# Mutating a nanobody against a DUF6922 protein

The target is a DUF6922 domain-containing protein from Chloroflexota.

Target sequence, possibly a single domain of the protein: MRDEASDAEIPISTCWLFPEYNFDLMTAEEFFPVIVERILNRGSWAEIRWLLNRYERERIAAWVQRHGYRRLDKRALHYWCWMLGIQAVHKPPWEIESQAIQ

Starting nanobody, numbered sequentially along the chain: QVQLQESGGGLVQAGGSLRLSCAGSGRTSSIIGTAWFRQAPGKEREFVSSIPTGGGITVYRDSVKGRFTIARDNAANAVYLQMNSLKPEDTAVYYCAAKLGMDSPPYWGQGTQVTVSS

In silico complex, binder last:
Amino acid sequence: MRDEASDAEIPISTCWLFPEYNFDLMTAEEFFPVIVERILNRGSWAEIRWLLNRYERERIAAWVQRHGYRRLDKRALHYWCWMLGIQAVHKPPWEIESQAIQ
Amino acid sequence: QVQLQESGGGLVQAGGSLRLSCAGSGRTSSIIGTAWFRQAPGKEREFVSSIPTGGGITVYRDSVKGRFTIARDNAANAVYLQMNSLKPEDTAVYYCAAKLGMDSPPYWGQGTQVTVSS
């Protein structure tokens, strides 16, 4: 019945990451952008493992490349770019010169 | 604080296999991710594969997916790269690298040469 083999579509342990949403109504497919952002920034290793197994690695890498500069904190951005093989991330035009200085 | 030593490189014919090893010593319990990079002459160093954290998660560049497998052996403090169906374009010096902090520079091994003849 309610105890059948169906697992929560998004791990229940992550509910605290999404206080502005109704967690029971979230779906992994529709909420990919916010799910990847919150888990890569603040998730446990178990939640990160779920994330990287639930979605294609390429899709996560593409999200980091396009959005990670603005959406991930600096430490998470550096780590995941390195681990996902991302050499360059998309930046707003007004930010390009400041990163080149580093 | 961490020393990395690659081994297992060599000369192999196209279609062949090699297994690279990256043995770690020192503060290996502090490693939060290990990766393989490669560099061919006259080219920029490029990402090949990684194993974030302590295992169970693997990442590959597209051109090696299905041919290469990264694995971690915690008991041996080693990370391996099994390379199957090798192609001449896989010819490069292969480096392993490990991170101990998210915002810290990685520790690099010395590299091992892989040469794939046609």

All structures and outcomes here come from a structural model and remain predictions, unverified by measurement.

## 1. What does Ser50Tyr do to the starting design?

Ser50Tyr is expected to reduce affinity sharply, so the starting design remains the incumbent, the best so far. The binder's Ser50, in CDR2, rests against target Met83 and hydrogen-bonds to its backbone. The tyrosine candidate cannot be placed reliably on the target, perhaps because the ring is too bulky for so close an approach.

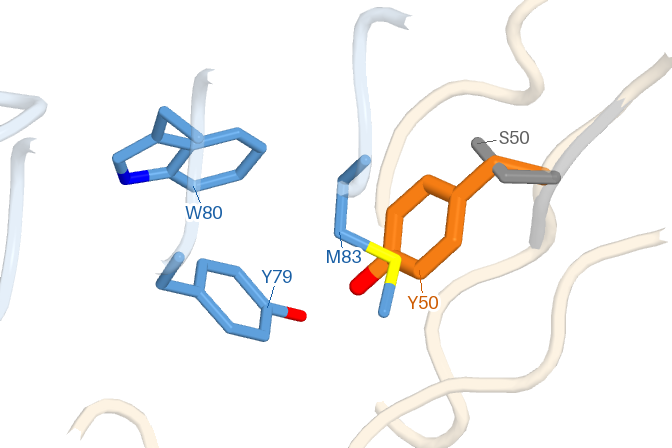
Ser50Tyr laid onto the earlier design's pose near target Tyr79, Trp80 and Met83, with the old side chain gray, the new one orange and target residues blue. Here and below, any dashes link polar atoms that lie close in one sampled model; the text follows the consensus of the predictions, so the two can differ.

## 2. How does Ser50Met fare?

Predicted binding is far weaker with Ser50Met, which is discarded. Again no dependable pose emerges. Methionine is flexible but cannot supply serine's hydrogen bond to the backbone of target Met83. Both replacements suggest that this site suits a short, polar side chain.

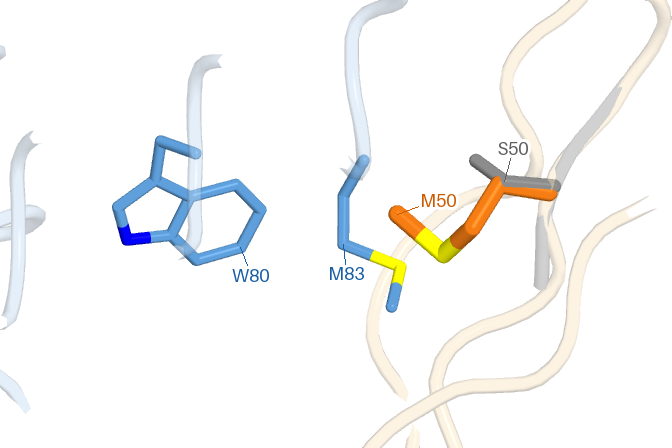
Ser50Met laid onto the earlier design's pose, beside target Trp80 and Met83.

## 3. What happens with Pro52Ser?

The modelled interface improves, and the Pro52Ser candidate becomes the incumbent. In CDR2, the binder's proline lay against target Met83. Serine touches target Trp45 instead, while the binder's Thr53 loses its contact with that tryptophan. Removing proline's rigid ring may let the loop settle more comfortably against the target.

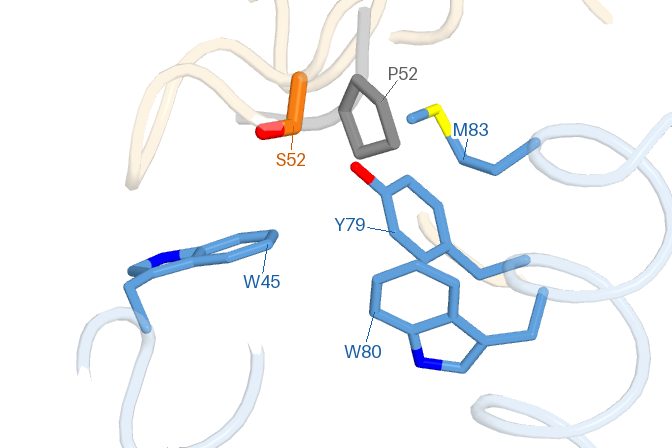
Pro52Ser with target Trp45, Tyr79, Trp80 and Met83.

## 4. What is the effect of Ala98Arg?

Ala98Arg makes the modelled interface deteriorate badly and is dropped. This CDR3 position only grazes target Trp82 with either residue, and the binder's Asp103 even gains a salt bridge to target Arg75. The contacts do not explain the loss, though a long, charged side chain might disturb the base of the loop.

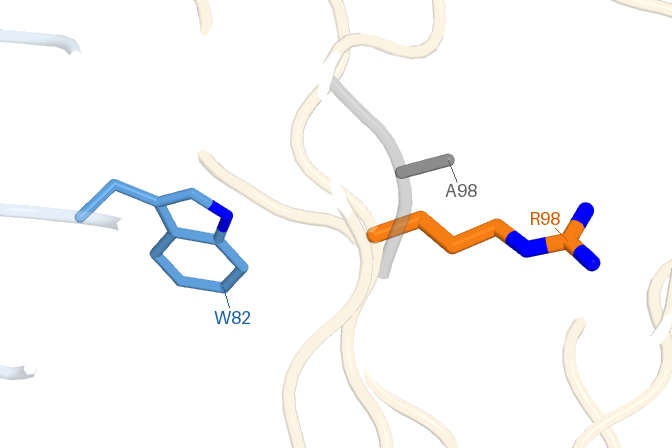
Ala98Arg beside target Trp82.

## 5. Where does Asp103Lys lead?

Asp103Lys leads to weaker predicted binding, and the incumbent stays. The binder's CDR3 aspartate sits against target Lys74, Arg75 and His78, with a salt bridge to Lys74 and a hydrogen bond to His78. Lysine keeps the same neighbours but forms neither bond. Its positive charge is probably unwelcome on this basic stretch of helix.

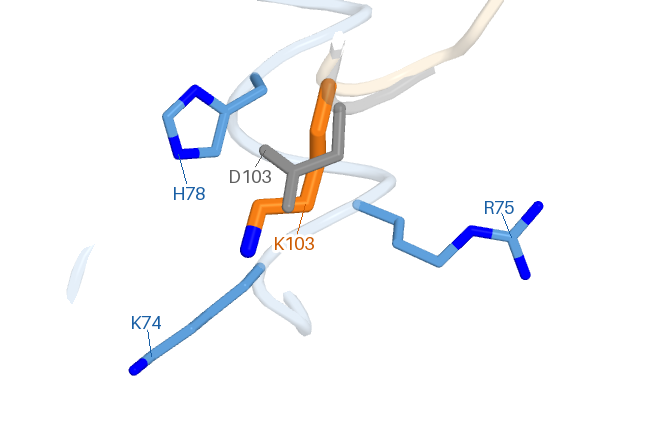
Asp103Lys among target Lys74, Arg75 and His78.

## 6. What comes of Gly56Ser?

A large drop in affinity is expected from Gly56Ser, so it is not kept. This CDR2 glycine has no lasting contact with the target. Serine picks up a backbone hydrogen bond to target Arg49, but the binder's Gly55 loses its own bond to that residue, and Ser52 leaves target Trp45. The loop may depend on a backbone shape that glycine adopts more easily.

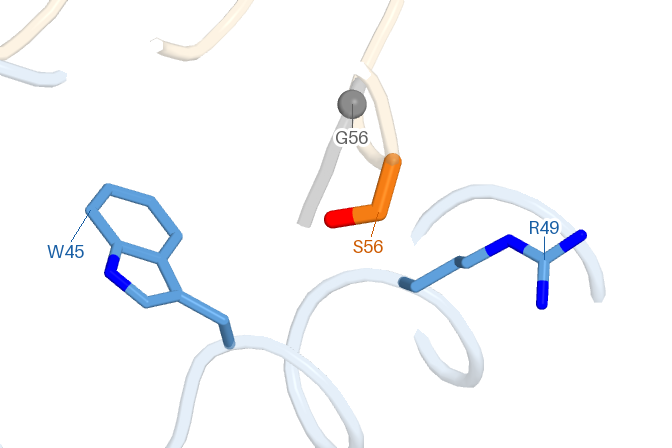
Gly56Ser near target Trp45 and Arg49.

## 7. How does Met102Phe compare with the incumbent?

Predicted binding is essentially unchanged by Met102Phe, and the incumbent keeps its methionine. That CDR3 side chain lies along target Arg75, Ala76 and Tyr79. Phenylalanine retains Arg75 and Tyr79 but no longer touches Ala76. Either large hydrophobic residue seems able to cover this surface.

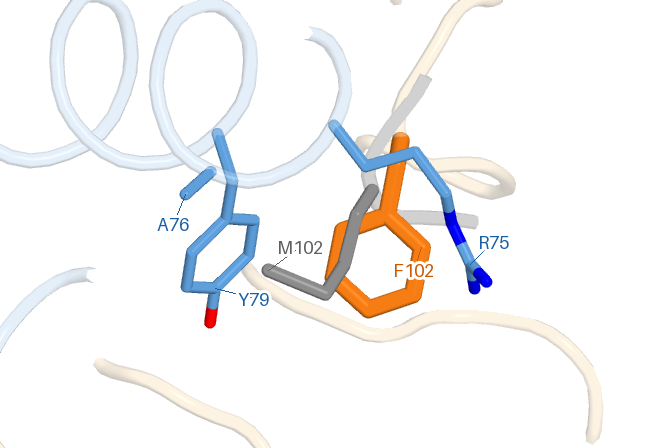
Met102Phe with target Arg75, Ala76 and Tyr79.

## 8. What does Ile51Trp bring?

Ile51Trp is expected to reduce affinity and is set aside. Both isoleucine and tryptophan merely brush target Met83 from this CDR2 position, so the larger ring adds little surface. Meanwhile, the binder's Ser52 loses contact with target Trp45, which suggests that the added bulk shifts the loop.

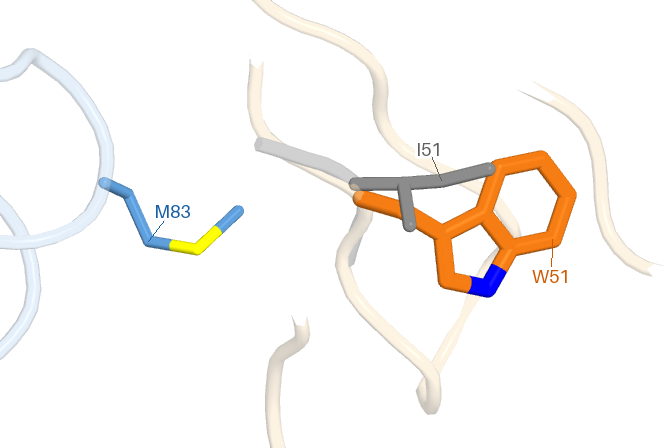
Ile51Trp beside target Met83.

## 9. How does the model respond to Ile57His?

The modelled interface deteriorates severely with Ile57His, leaving the incumbent in place. The binder's Ile57, in CDR2, nestles against Trp45, Ile48, Arg49 and Leu52 on a target helix. The histidine candidate has no trustworthy pose. A flat, polar ring is probably a poor match for this largely hydrophobic patch.

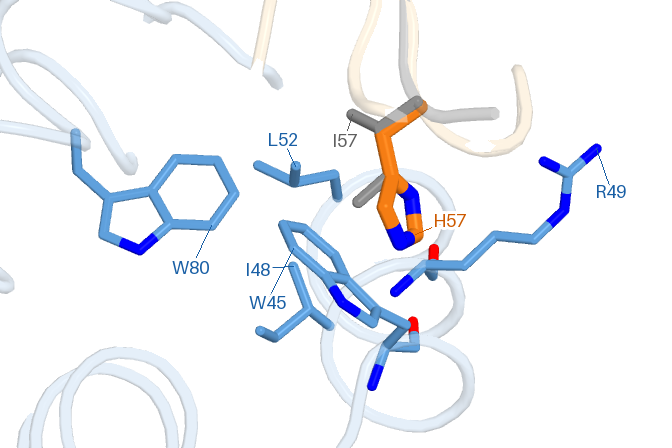
Ile57His laid onto the earlier design's pose, among target Trp45, Ile48, Arg49, Leu52 and Trp80.

## 10. And what about Ile57Met?

Ile57Met gives much weaker predicted binding and is also rejected. Methionine still meets target Trp45, Ile48 and Leu52, but trades Arg49 for Trp80, and the binder's Lys99 comes away from target Tyr79. Hydrophobicity alone appears insufficient here, and isoleucine's compact, branched shape may matter too.

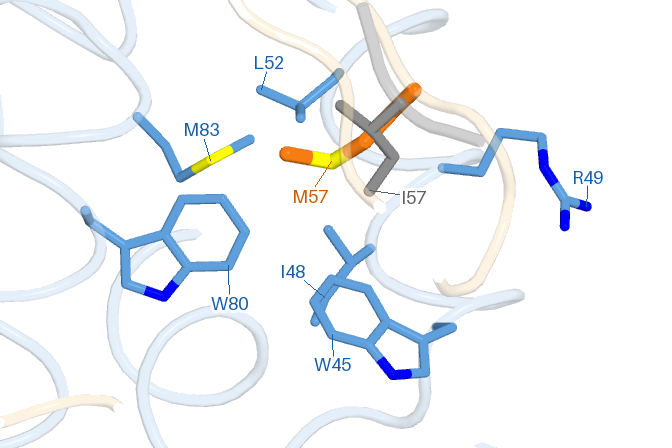
Ile57Met with target Trp45, Ile48, Arg49, Leu52, Trp80 and Met83.

## 11. What follows from Gly33Asp?

Gly33Asp is expected to reduce affinity greatly and goes no further. The binder's Gly33, in CDR1, lies just within reach of target Tyr79, Trp82 and Met83. With aspartate, the model finds no convincing arrangement of the complex. The mutation would put both bulk and charge beside a hydrophobic surface, and either could be responsible.

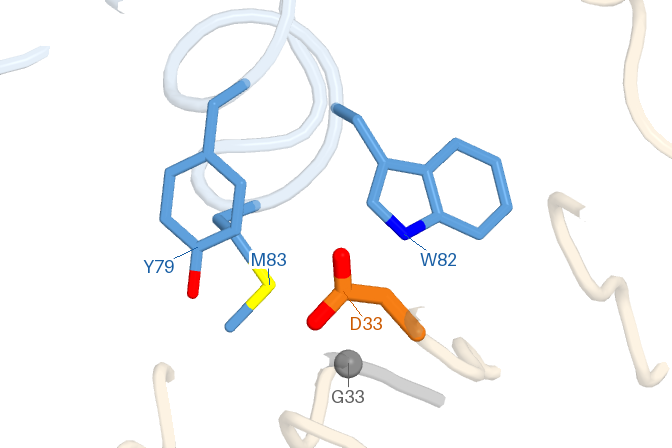
Gly33Asp near target Tyr79, Trp82 and Met83.

## 12. What difference does Gly54Ser make?

With Gly54Ser, predicted binding is weaker, so the glycine stays. Serine turns a glancing contact between this CDR2 position and target Trp45 into a closer one, and the binder's Ile57 reaches target Trp80. These gains do not account for the outcome. The cost may lie in restricting the loop's backbone.

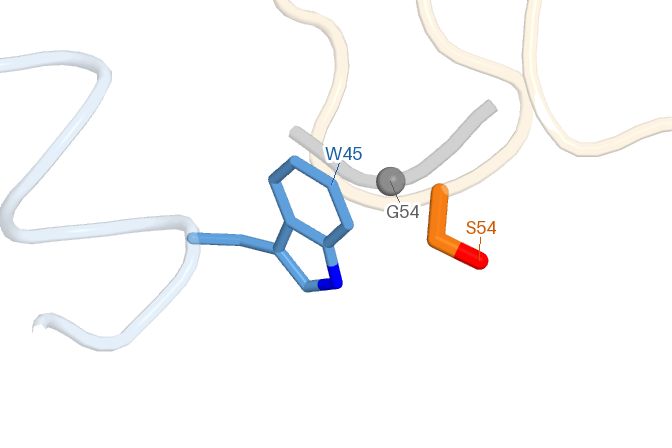
Gly54Ser beside target Trp45.

## 13. How does Asp103Glu turn out?

Asp103Glu is expected to enhance affinity, and it joins Pro52Ser in the new incumbent. Like aspartate, this CDR3 glutamate lies against target Lys74, Arg75 and His78 and forms a salt bridge with Lys74. The hydrogen bond to His78 disappears, as does the contact between the binder's Phe37 and target Trp82.

The contacts alone do not explain the gain, but the longer side chain may position its charge more comfortably. Together with Asp103Lys, the result points to a preference for negative charge here.

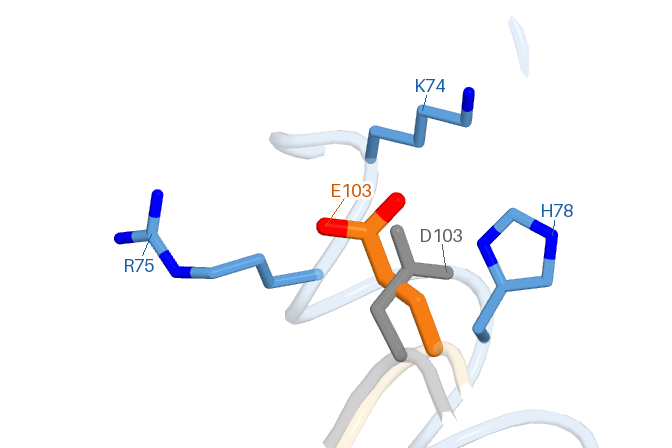
Asp103Glu among target Lys74, Arg75 and His78.

## 14. What does Gly55Asp change?

The modelled interface deteriorates with Gly55Asp, which is not carried forward. The CDR2 aspartate keeps glycine's backbone hydrogen bond to target Arg49, without forming a salt bridge, and adds contact with target Trp45. The binder's Phe47, Ile57 and Val59 gain contacts with target Arg57, Met83 and Leu52, respectively.

However, the binder's Ile32 loses both its backbone hydrogen bond and its packing with target Tyr79, and the binder's Arg45 loses its backbone hydrogen bond to target Gln87. The nanobody seems to shift, giving up more than it gains.

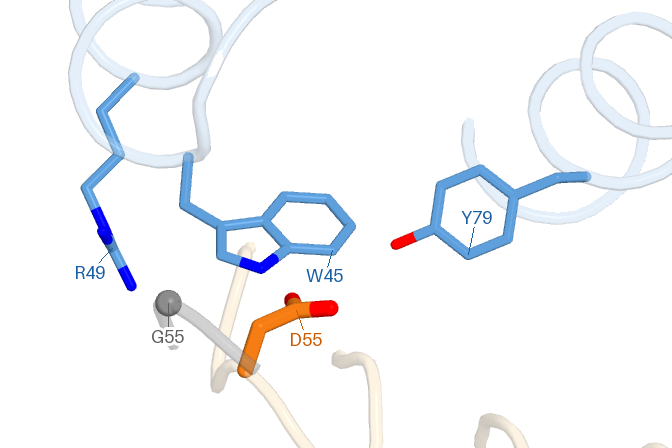
Gly55Asp with target Trp45, Arg49 and Tyr79.

## 15. What is the outcome of Ser52Ile?

Ser52Ile weakens predicted binding, so the incumbent retains serine. Serine touches target Trp45, while isoleucine also reaches Trp80 and Met83. The binder's Ile32, Phe37 and Ile57 gain contacts with target Trp45, Trp82 and Leu52, respectively.

In exchange, the binder's Arg45 and Gly55 lose their backbone hydrogen bonds to target Gln87 and Arg49, and its Phe47 leaves target Leu84. Since serine outperforms both proline and isoleucine, a small, polar residue probably seats CDR2 better.

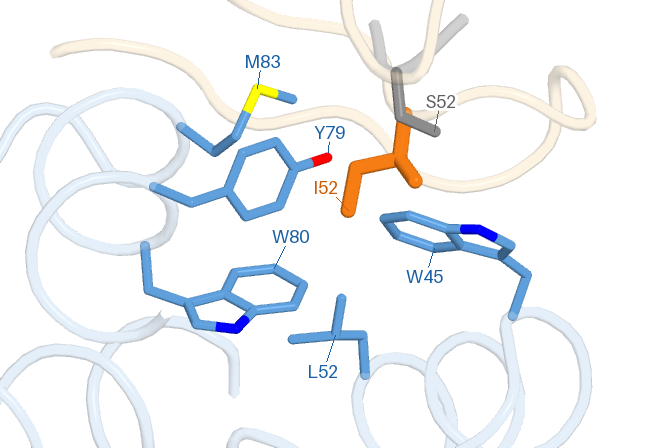
Ser52Ile among target Trp45, Leu52, Tyr79, Trp80 and Met83.

## 16. How does Thr34Ile perform?

Lower affinity is expected for Thr34Ile, and the mutation is left out. Threonine and isoleucine alike make only marginal contact with target Trp82 from this CDR1 position. The interface offers no clear explanation, so the smaller size or the hydroxyl of threonine may matter within the nanobody itself.

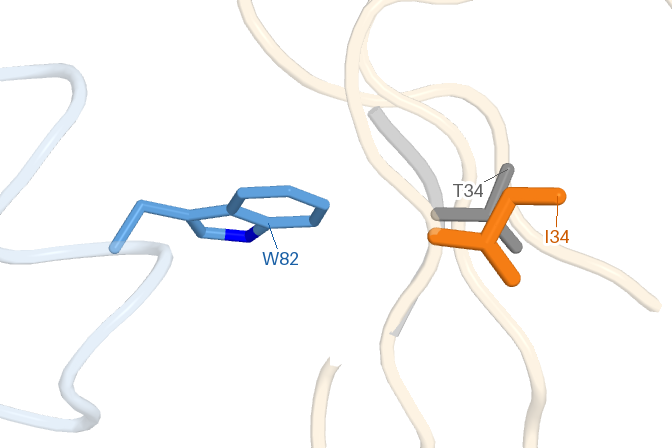
Thr34Ile beside target Trp82.

## 17. What results from Gly54Asn?

Gly54Asn makes the modelled interface deteriorate, and the incumbent is unchanged. Asparagine presses against target Trp45, which the binder's glycine only skims. As with serine at this CDR2 position, closer contact brings no predicted benefit, suggesting that glycine's backbone freedom is worth more.

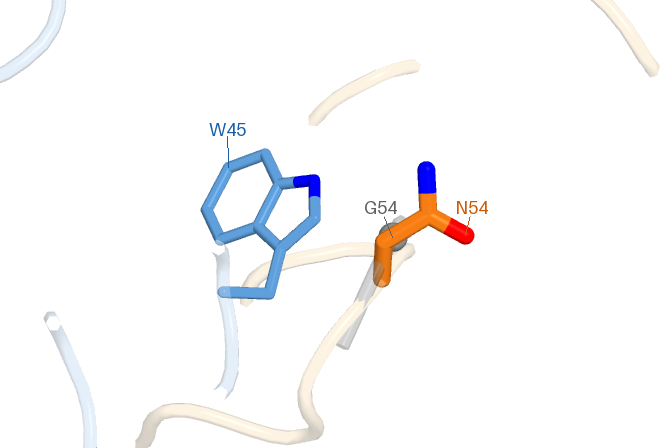
Gly54Asn beside target Trp45.

## 18. What does Ile57Val do?

Predicted binding is weaker with Ile57Val, so isoleucine is retained. In the incumbent, this CDR2 residue touches target Trp45, Ile48 and Arg49. The shorter valine no longer reaches Arg49, and the binder's Glu103 loses its salt bridge to target Lys74. Valine costs less than histidine or methionine did in their candidates, consistent with a site that prefers a branched hydrophobic side chain of isoleucine's length.

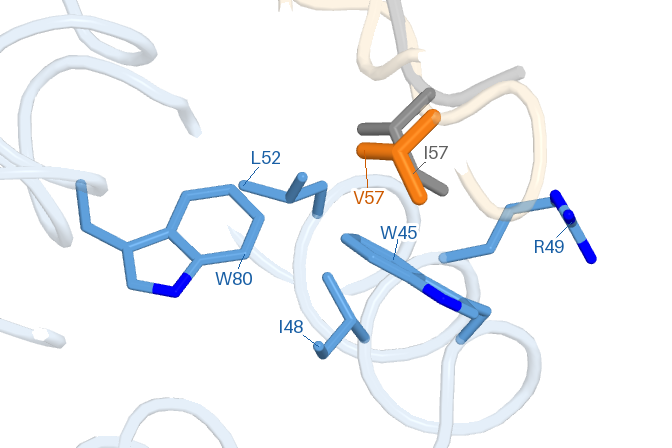
Ile57Val with target Trp45, Ile48, Arg49, Leu52 and Trp80.

## Which design comes out best?

The best design carries Pro52Ser + Asp103Glu. Its predicted binding is much stronger than that of the starting nanobody, although confidence in the modelled interface is only moderate.

Final sequence: QVQLQESGGGLVQAGGSLRLSCAGSGRTSSIIGTAWFRQAPGKEREFVSSISTGGGITVYRDSVKGRFTIARDNAANAVYLQMNSLKPEDTAVYYCAAKLGMESPPYWGQGTQVTVSS

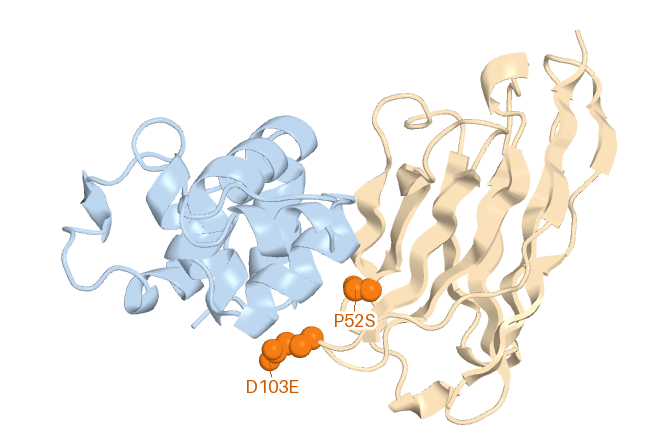
The whole final complex, with the target pale blue, the binder pale orange and the side chains that differ from the start shown as orange spheres.

## What does this target want from a binder?

The predictions favor close coverage of the target's hydrophobic stretch from Tyr79 to Leu84. The binder's Ile32 and Lys99 meet Tyr79, while its Ala35, Lys99 and Pro106 meet Trp82. From the framework, Phe47 covers target Met83, Leu84 and Gly85, and Val59 touches target Arg57 and Leu84. None of these binder positions was varied, so their ideal side chains remain unknown.

In CDR2, the model prefers serine at binder position 50, for the hydrogen bond to the backbone of target Met83, and at position 52, beside target Trp45. Position 57 is best served by isoleucine, against target Trp45, Ile48 and Arg49. In CDR3, it favors an acidic residue at 103, preferably glutamate, facing target Lys74, and accepts methionine or phenylalanine at 102.

The predictions argue against positive charge at binder position 103, against bulkier residues at 34, 50, 51, 52 and 98, and against replacing the glycines at 33, 54, 55 and 56. They also discourage adding contacts at the expense of the backbone hydrogen bonds to target Arg49, Tyr79 and Gln87.